Side-chain replacements in a minibinder against a lipocalin-like protein

The target, a lipocalin-like domain-containing protein from Bergeyella zoohelcum: MKKLLLSTLVAMSFVACDRDSDSPIVGTWKISKENVYDGKTNALLISQDVAPCENKNTIQFFNDGKLQSHTFEELNGVCEDMGTDQGTYTYNANTKMLRMETPVGTFTDEVLKLTDTELEVADDTGGEDFNGDGVNDRYTLLFTRVN

The starting binder, a 73-residue minibinder: MRRYLYKKPFGPPRKSFYEKSKKFLEDVLEIADLTEEDREDILYVIENIEDLSGKEINAFQIKIYLKYREQLQ

A model of the two together, with the target as the first chain:
């Protein structure tokens, strides 16, 4: 019996297409839930699905720092397309602060969760003591990624 | 009872938000055994709802819901 010695070095044919990726916040996000967390225990006190029609509301963050919201409203039993609003944003991943400038004002929200599929923001920085336990609680909006 | 807590993030509160918020508070007036102070506060918010910010209305609704949640189930 002859021993076969296979000394073939497999040339790596991998071609790395190293592209700059967009910021994780870039994309389109659909409103999903409103949440309230106990500031003392971090327990979920309230979790409520956003109802149809309003659950069609989206916000899109562009890579160039622009944003676009698209909103819907139920009027006389009919879900009406209320159109889009334009704005700008910055997101600081170190501080988790999302600053948005819109036709109706400037908003600064803390990003509590940002994954490939979920974005959760505090609707108000600082919150309020909703349950009277002496520690401010948190009202949040949870979005799911569309794109 | 579904509480309507939605705050619209971009723009003034919409008419539907005011209507749904008033409806929630009216249901609380009917269902819950309120203190006199809480009843008067709810009536004030209902009467003046279009003069309040969406943040103020939402914060008030959350406080009322949490205080009386066992009666609102």
């Amino acid at each position: 019996m002859k021993k076969l010695l296979l000394s073939t070095l497999v040339a790596m044919s991998f071609v790395a297409c190293d592209r700059d990726s967009d910021s994780p916040i870039v994309g389109t996000w659909k409103i999903s839930k409103e949440n309230v967390y106990d500031g003392k225990t971090n327990a979920l006190l309230i979790s409520q699905d956003v109802a149809p029609c309003e659950n069609k509301n989206t916000i899109q963050f562009f890579n160039d720092g622009k944003l676009q919201s698209h909103t819907f409203e139920e009027l006389n039993g009919v879900c009406e397309d209320m159109g889009t609003d334009q704005g700008t944003y910055t997101y600081n991943a170190n501080t988790k602060m999302l600053r948005m400038e819109t036709p109706v004002g400037t908003f600064t929200d803390e990003v509590l969760k940002l994954t490939d599929t979920e974005l959760e923001v505090a609707d108000d920085t600082g919150g309020e003591d909703f349950n009277g336990d002496g520690v401010n609680d948190r009202y949040t909006l949870l979005f799911t990624r569309v794109n | 009872m579904r509480r309507y807590l939605y705050k619209k993030p971009f723009g003034p509160p919409r008419k539907s938000f005011y209507e749904k918020s008033k409806k929630f508070l009216e249901d609380v007036l009917e269902i819950a055994d309120l203190t006199e102070e809480d009843r008067e506060d709810i009536l004030y918010v209902i009467e003046n709802i279009e003069d309040l910010s969406g943040k103020e209305i939402n914060a008030f609704q959350i406080k009322i819901y949490l205080k009386y949640r066992e009666q609102l189930q």

The site lay mostly on the target's strands and adjoining loops. In the starting model, the binder's N-terminal loop ran across hydrophobic target residues including Ile31, Ile59 and Val104. The binder's first helix met the target's Glu73 and Glu74, while its third helix lay against the target's Val36, Leu45, Ile46, Phe130 and Tyr139.

Nothing was measured: every structure and outcome here came from computational prediction. Each variant carried replacements in the binder and was compared with the reference, the best design up to that point.

Variant 1. Next to the reference, F10S was predicted to bind the target far worse. The binder's Phe10 had packed against the target's Ile59, Ser69, Met100 and Thr102, and with serine there the complex could not be modelled with confidence. A small hydroxyl side chain buries much less nonpolar surface than a phenyl ring, so the replacement probably removed an anchor.

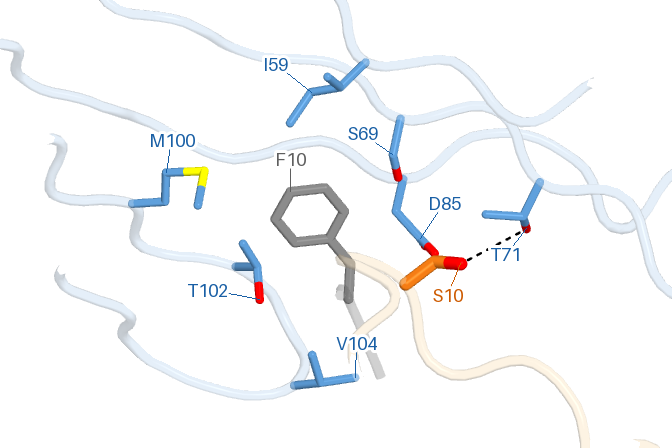
F10S is shown near the target's Ile59, Ser69, Met100 and Thr102, with the old side chain gray, the new one orange and target residues blue. Dashes in these pictures mark polar contacts in a single prediction; the text goes by what most predictions agree on, which may be fewer bonds.

Variant 2. With I62W, predicted recognition of the target deteriorated sharply. Ile62, on the binder's third helix, had rested against the target's Val36, Phe130 and Tyr139, whereas the tryptophan variant had no reliable pose. Both side chains are hydrophobic, which suggested a problem of size or shape: a helix gives a bulky indole few ways to avoid its neighbors.

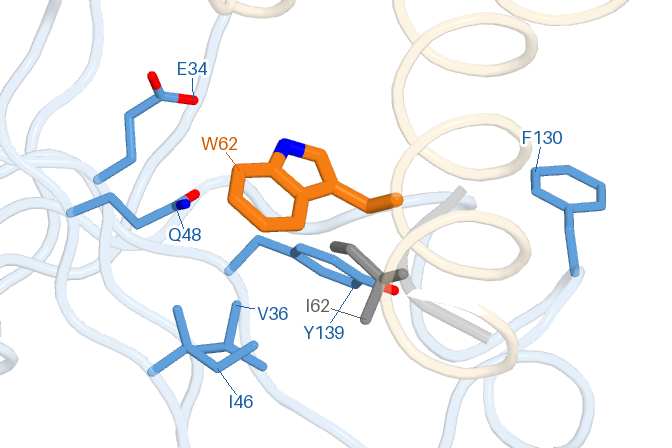
I62W is shown with the target's Val36, Ile46, Phe130 and Tyr139.

Variant 3. For the modelled complex, Y4H+K7T+N58L was a strongly affinity-reducing change. The binder's Tyr4 had only grazed the target's Gln48, but Lys7 had formed a salt bridge with the target's Asp123, and neither replacement held a steady contact. Leu58 still packed on the target's Tyr139. The pose shifted, and the binder's Lys63 lost the target's Glu128 and Phe130. Losing charge pairs on this acidic surface may have mattered, though no single replacement could be blamed.

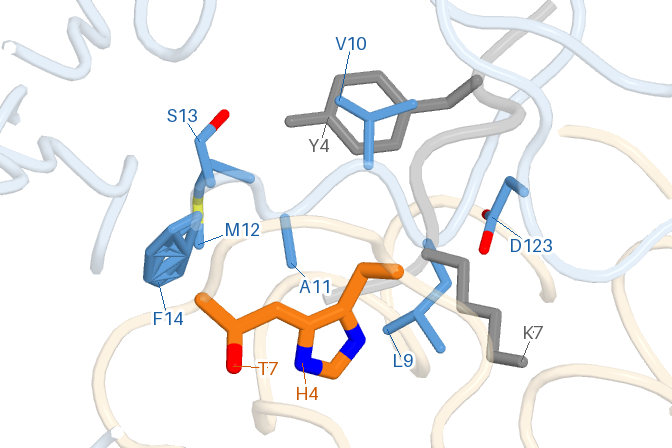
K7T and Y4H are shown with the target's Leu9 to Phe14 and Asp123, the old binder laid onto the new pose.

Variant 4. S16A+K55V+N58V+R69A likely disfavored complex formation, and by a wide margin. The binder's Ser16 had hydrogen-bonded to the target's Glu73, Asn58 had packed on its Tyr139, and Arg69 had bonded to the backbone of its Leu45; Lys55 had no regular partner. Alanine and valine offer no side-chain hydrogen bonds, a plausible cost, but without a trustworthy pose the cause stayed open.

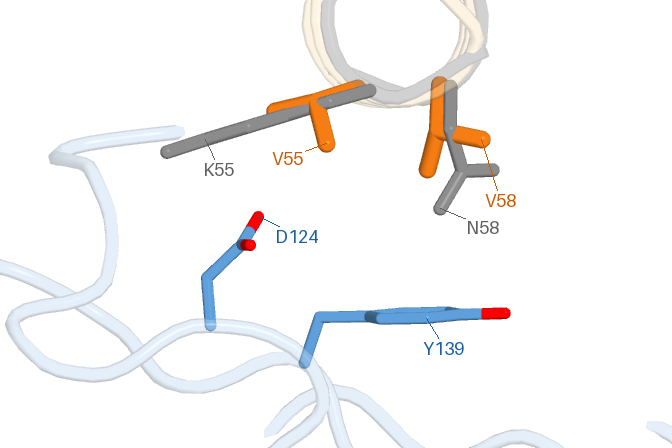
K55V and N58V are shown near the target's Asp124 and Tyr139, the variant laid onto the earlier pose.

Variant 5. For I62Y, the affinity prediction was a steep decline from the reference. Like tryptophan, tyrosine gave no dependable pose in place of the isoleucine packed against the target's Val36, Phe130 and Tyr139. The two aromatic results together suggested that this spot suited a compact aliphatic side chain.

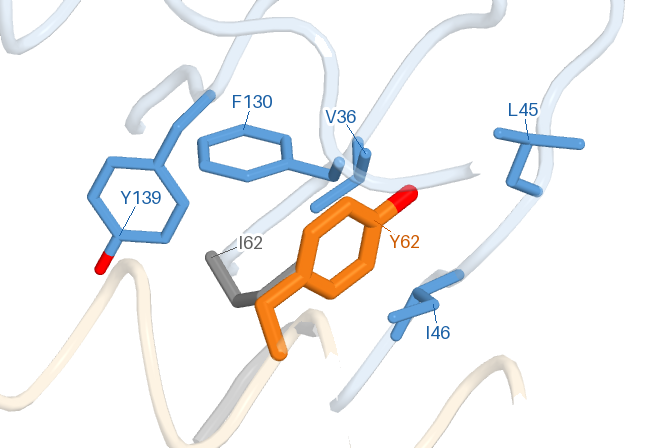
I62Y is shown with the target's Val36, Phe130 and Tyr139, the variant laid onto the earlier pose.

Variant 6. Given K55H, the variant was expected to surpass the reference in binding the target. Lys55, on the binder's third helix, had made no lasting contact, whereas histidine hydrogen-bonded to the target's Asp123 and packed on Thr125. A ring able to donate hydrogen bonds plausibly suited that acidic loop. The pose also moved: the binder's Met1, Arg2 and Lys8 gained the target's Gln48, Ala51 and Phe107, respectively, while Phe10 lost the target's Ile59 and Asn58 lost its Tyr139. This variant became the reference.

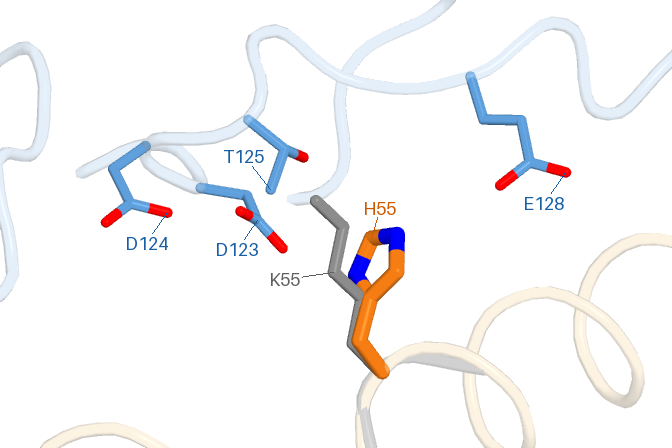
K55H is shown with the target's Asp123, Asp124, Thr125 and Glu128.

Variant 7. Next to the new reference, K7Q+E19L+H55K was predicted to bind better. The binder's Lys7 had by then only brushed the target's Glu54 and Asn57, and Gln7 instead packed on the target's Leu141, where a neutral side chain may have been easier to bury. Position 19 made no steady contact either way. The restored Lys55 bonded to the backbone of the target's Thr125, so histidine was not essential. The binder's Pro9 and Phe10 gained the target's Ile59, and Arg3 bonded to its Gln48, although Arg14 lost a salt bridge to its Glu73. This became the reference, differing from the start only by K7Q+E19L, whose effects were not separated.

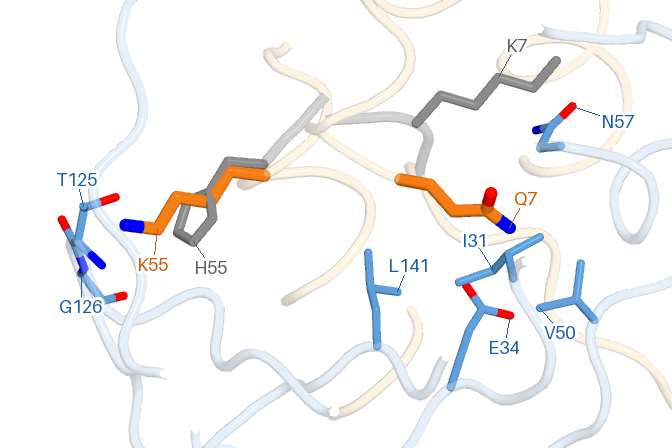
K7Q and H55K are shown with target residues including Glu34, Asn57, Thr125 and Leu141.

Variant 8. With F10Q+K55Y+A59Y+R69G, modelled recognition of the target deteriorated greatly. The binder's Phe10 had been nestled among the target's Ile31, Asn57, Thr58, Ile59, Ser69 and Phe143. In a different pose, Gln10, Tyr55 and Gly69 all lacked steady contacts. Tyr59 reached the target's Asp123, Glu128, Phe130 and Tyr139, where alanine had touched only Phe130, but this did not compensate. The result was consistent with a need for the ring at position 10, without isolating it.

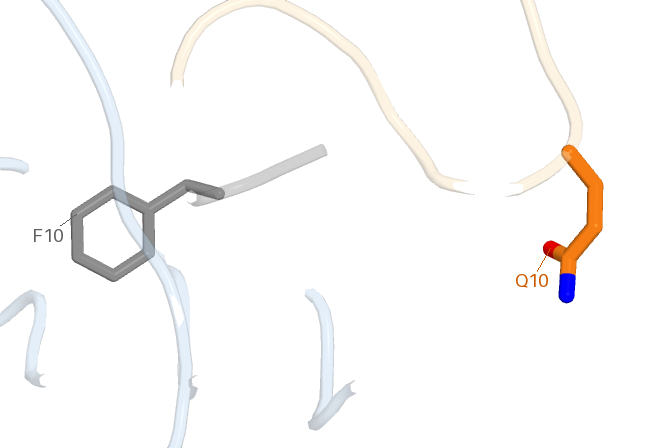
F10Q is shown with the old binder laid onto the new pose and no target residue close enough to draw.

Variant 9. In the computed complex, Q7A+R14Q+K15R was an affinity-reducing change. Ala7 traded the target's Leu141 for Val50 and a backbone bond to Asn57. Gln14 kept the arginine's packing on the target's Glu73, gave up Met82, and bonded to Asn57 and the Phe72 backbone. Arg15 added a backbone bond to the target's Glu73. Meanwhile the binder's Arg2 and Arg3 lost the target's Ala51 and Gln48, so new bonds in one place may have been outweighed by a looser N-terminus.

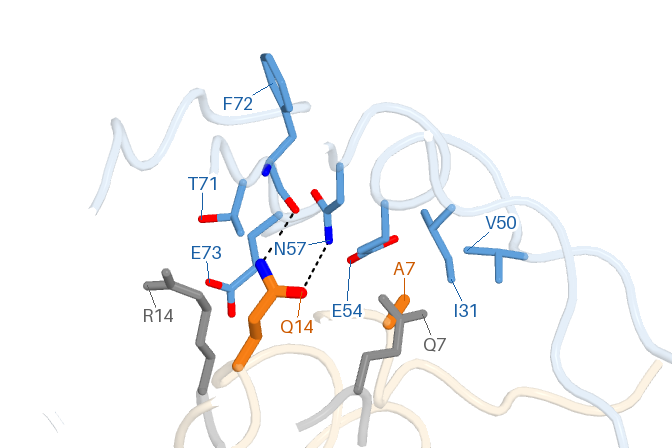
Q7A and R14Q are shown with the target's Val50, Asn57, Phe72 and Glu73.

Variant 10. F10I+K55E+R69L likely disfavored complex formation heavily. Ile10 still packed on the target's Ile59 and Ser69 and reached Leu67 and Thr102, but left contacts including Ile31 and Phe143. Glu55 touched the target's Thr125 without the lysine's backbone bond, and Leu69 lost the bond to its Leu45. The pose shifted. Isoleucine may have been a poor substitute for a flat ring, and glutamate may have been repelled by the acidic loop.

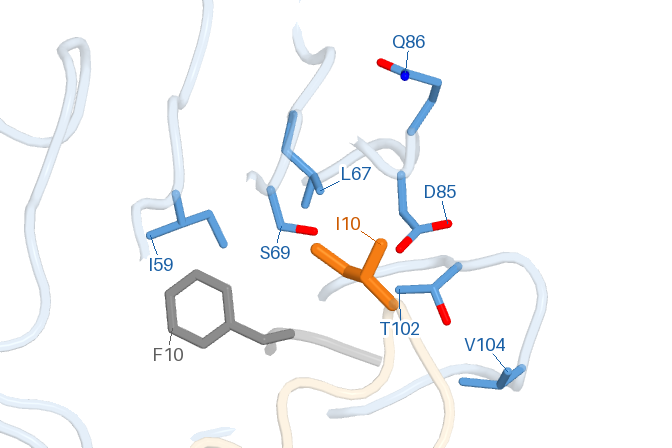
F10I is shown with the target's Ile59, Leu67, Ser69 and Thr102, the old binder laid onto the new pose.

Variant 11. For S21A, the affinity prediction was a decline from the reference. Neither serine nor alanine at this first-helix position steadily touched the target. Elsewhere the binder's Arg3, Gln7 and Ala59 lost contacts with the target's Gln48, Leu141 and Phe130, respectively. Nothing at position 21 itself explained this.

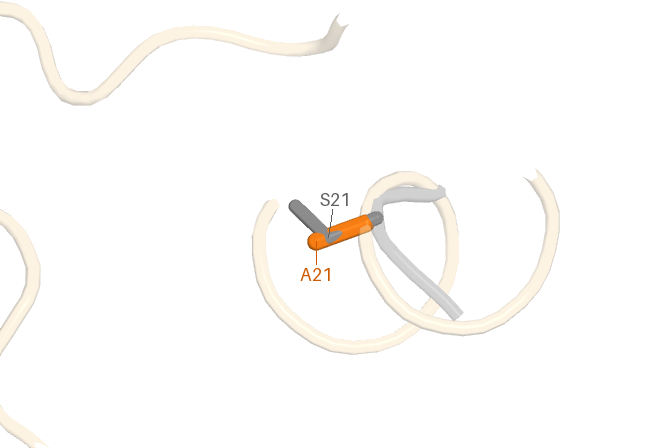
S21A is shown with no target residue close enough to draw.

Variant 12. Given Y6V+P9T+P12L+N58T, the variant was expected to fall far short of the reference. The binder's Pro9 had packed on the target's Ile59 and Leu141, and Pro12 on its Val104; Thr9 met Met100 instead, and Leu12 found no stable partner. Val6 gained the target's Ile31 and Asn57, and Thr58 its Tyr139, but the pose shifted and the binder's Arg2 and Arg3 lost hydrogen bonds. Proline restricts the backbone, so removing both may have loosened the loop presenting Phe10.

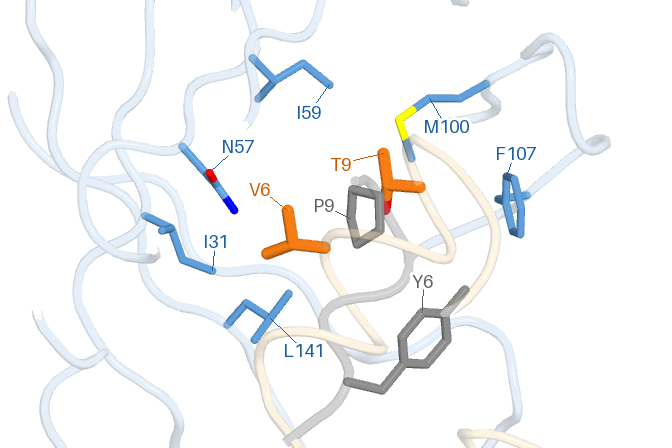
P9T and Y6V are shown with the target's Ile31, Asn57, Ile59, Met100 and Leu141.

Variant 13. Next to the reference, K8E+K15A+R69M was predicted to bind worse. The binder's Lys8 had formed salt bridges with the target's Asp109 and Asp123, and glutamate kept only the packing on Phe107. Ala15 gained a backbone bond to the target's Glu73, while Met69 scarcely reached its Leu45. Putting a negative charge where two aspartates had been paired was the most plausible cost.

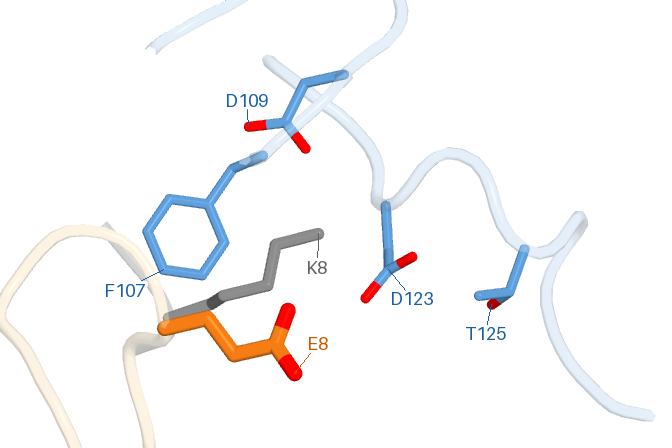
K8E is shown with the target's Phe107, Asp109, Asp123 and Thr125.

Variant 14. With L5F+Y65R+R69S, predicted recognition of the target deteriorated. The binder's Leu5 had packed on the target's Glu34 and Tyr139; phenylalanine kept Glu34 and exchanged Tyr139 for Ile31, Val50 and Leu141. Arg65 retained the tyrosine's contact with the target's Ile46 and bonded to Gln48, while Ser69 lost the bond to its Leu45. The binder's Gln7 also lost the target's Leu141, so the larger Phe5 may have displaced a neighbor rather than filled empty space.

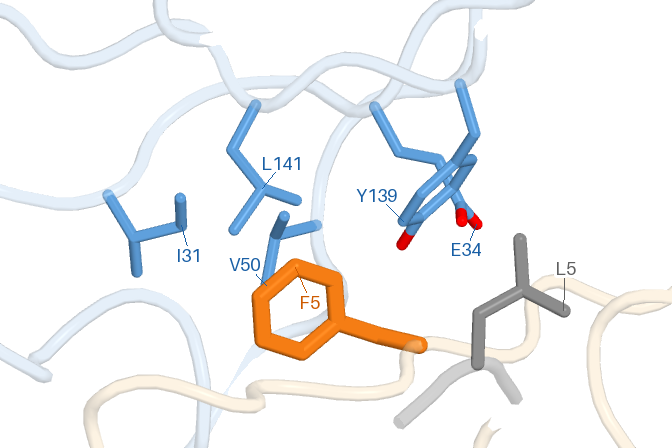
L5F is shown with the target's Ile31, Glu34, Val50, Tyr139 and Leu141.

Variant 15. For the modelled complex, K8E+P12V+K20H was an affinity-reducing change. Glu8 lost both salt bridges and moved to the target's Thr71. Val12 preserved the packing on the target's Val104, but His20 gave up the lysine's salt bridge with its Glu74. The pose shifted, and the binder's Gln7 and Pro9 left the target's Leu141. Reduced charge complementarity was again a reasonable explanation.

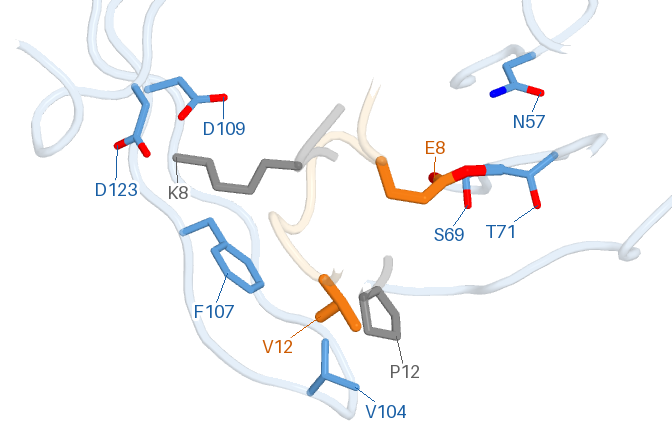
K8E and P12V are shown with the target's Thr71, Val104, Asp109 and Asp123.

Variant 16. L5F+K8F+P12R+S16V likely disfavored complex formation to a large degree. In a shifted pose, Phe8 packed on the target's Asn57, Thr71 and Phe143, abandoning the aspartates. Arg12 lost the target's Val104, and Val16 touched its Glu73 without the serine's hydrogen bonds. Phe5 made backbone bonds to the target's Glu34 and Tyr139. The added nonpolar surface apparently could not replace well-matched polar pairs.

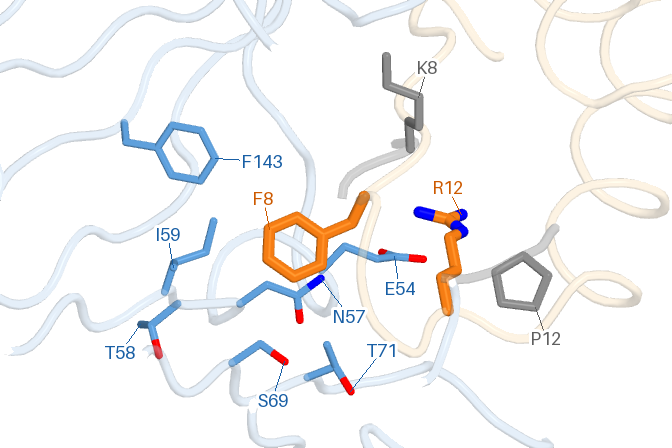
K8F and P12R are shown with the target's Asn57, Thr71 and Phe143, the old binder laid onto the new pose.

Variant 17. For M1A+S21A+E40K+R69Q, the affinity prediction was an improvement over the reference. Positions 1, 21 and 40 had no steady target contact before or after, and Gln69 gave up the arginine's bond to the target's Leu45, which was evidently dispensable here. The binder's Tyr6 gained a backbone bond to the target's Tyr139. E40K made the binder more positive, perhaps suiting an acidic target, but the contacts explained little, especially as S21A alone had fared worse. All four replacements were kept.

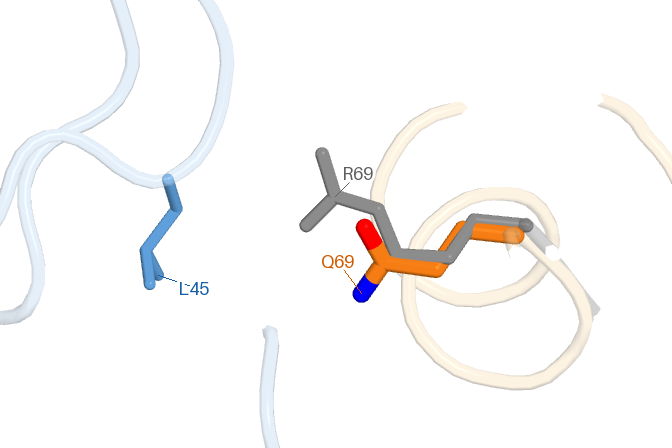
R69Q is shown with the target's Leu45.

This last variant was the best overall, with a confidently modelled interface and far better predicted binding than the start. It carried M1A+K7Q+E19L+S21A+E40K+R69Q.

The final binder: ARRYLYQKPFGPPRKSFYLKAKKFLEDVLEIADLTEEDRKDILYVIENIEDLSGKEINAFQIKIYLKYQEQLQ

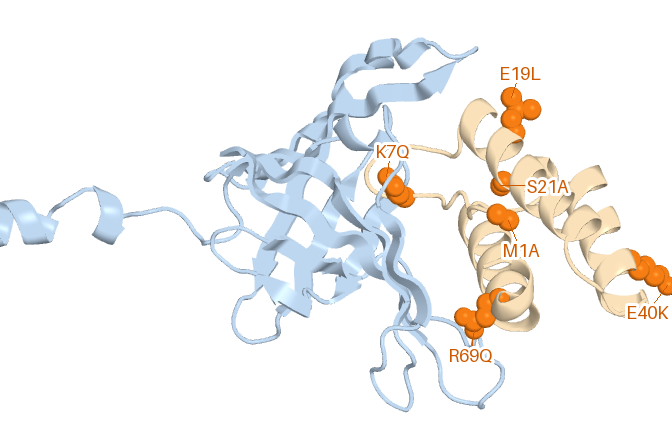
The final complex is shown with the target pale blue, the binder pale orange and the side chains that differ from the start as orange spheres.

The predictions favored a binder with two hydrophobic anchors, and single replacements gave the clearest evidence for both. One was phenylalanine at position 10, against the target's Ile31, Ile59 and Phe143, flanked by prolines at 9 and 12. The other was a compact isoleucine at 62, against the target's Val36 and Phe130, with the binder's Tyr65 and Leu66 covering the target's Ile46 nearby.

Around these, the predictions favored positive charges and hydrogen-bond donors facing acidic patches, although this evidence came mostly from combined replacements. The binder's Lys8 paired with the target's Asp109, Lys20 with Glu74 and Lys63 with Glu128, while Ser16 bonded to Glu73 and lysine or histidine at 55 engaged the loop around Thr125. Neutral glutamine suited position 7, beside the target's Glu34 and Leu141, and the binder's Arg2 and Arg3 held the target's Asp49 and Gln48. The changes to avoid, by these predictions, were losing the ring at 10, placing a large aromatic at 62, putting glutamate at 8 or 55, and adding local contacts at the expense of the N-terminal loop's existing fit.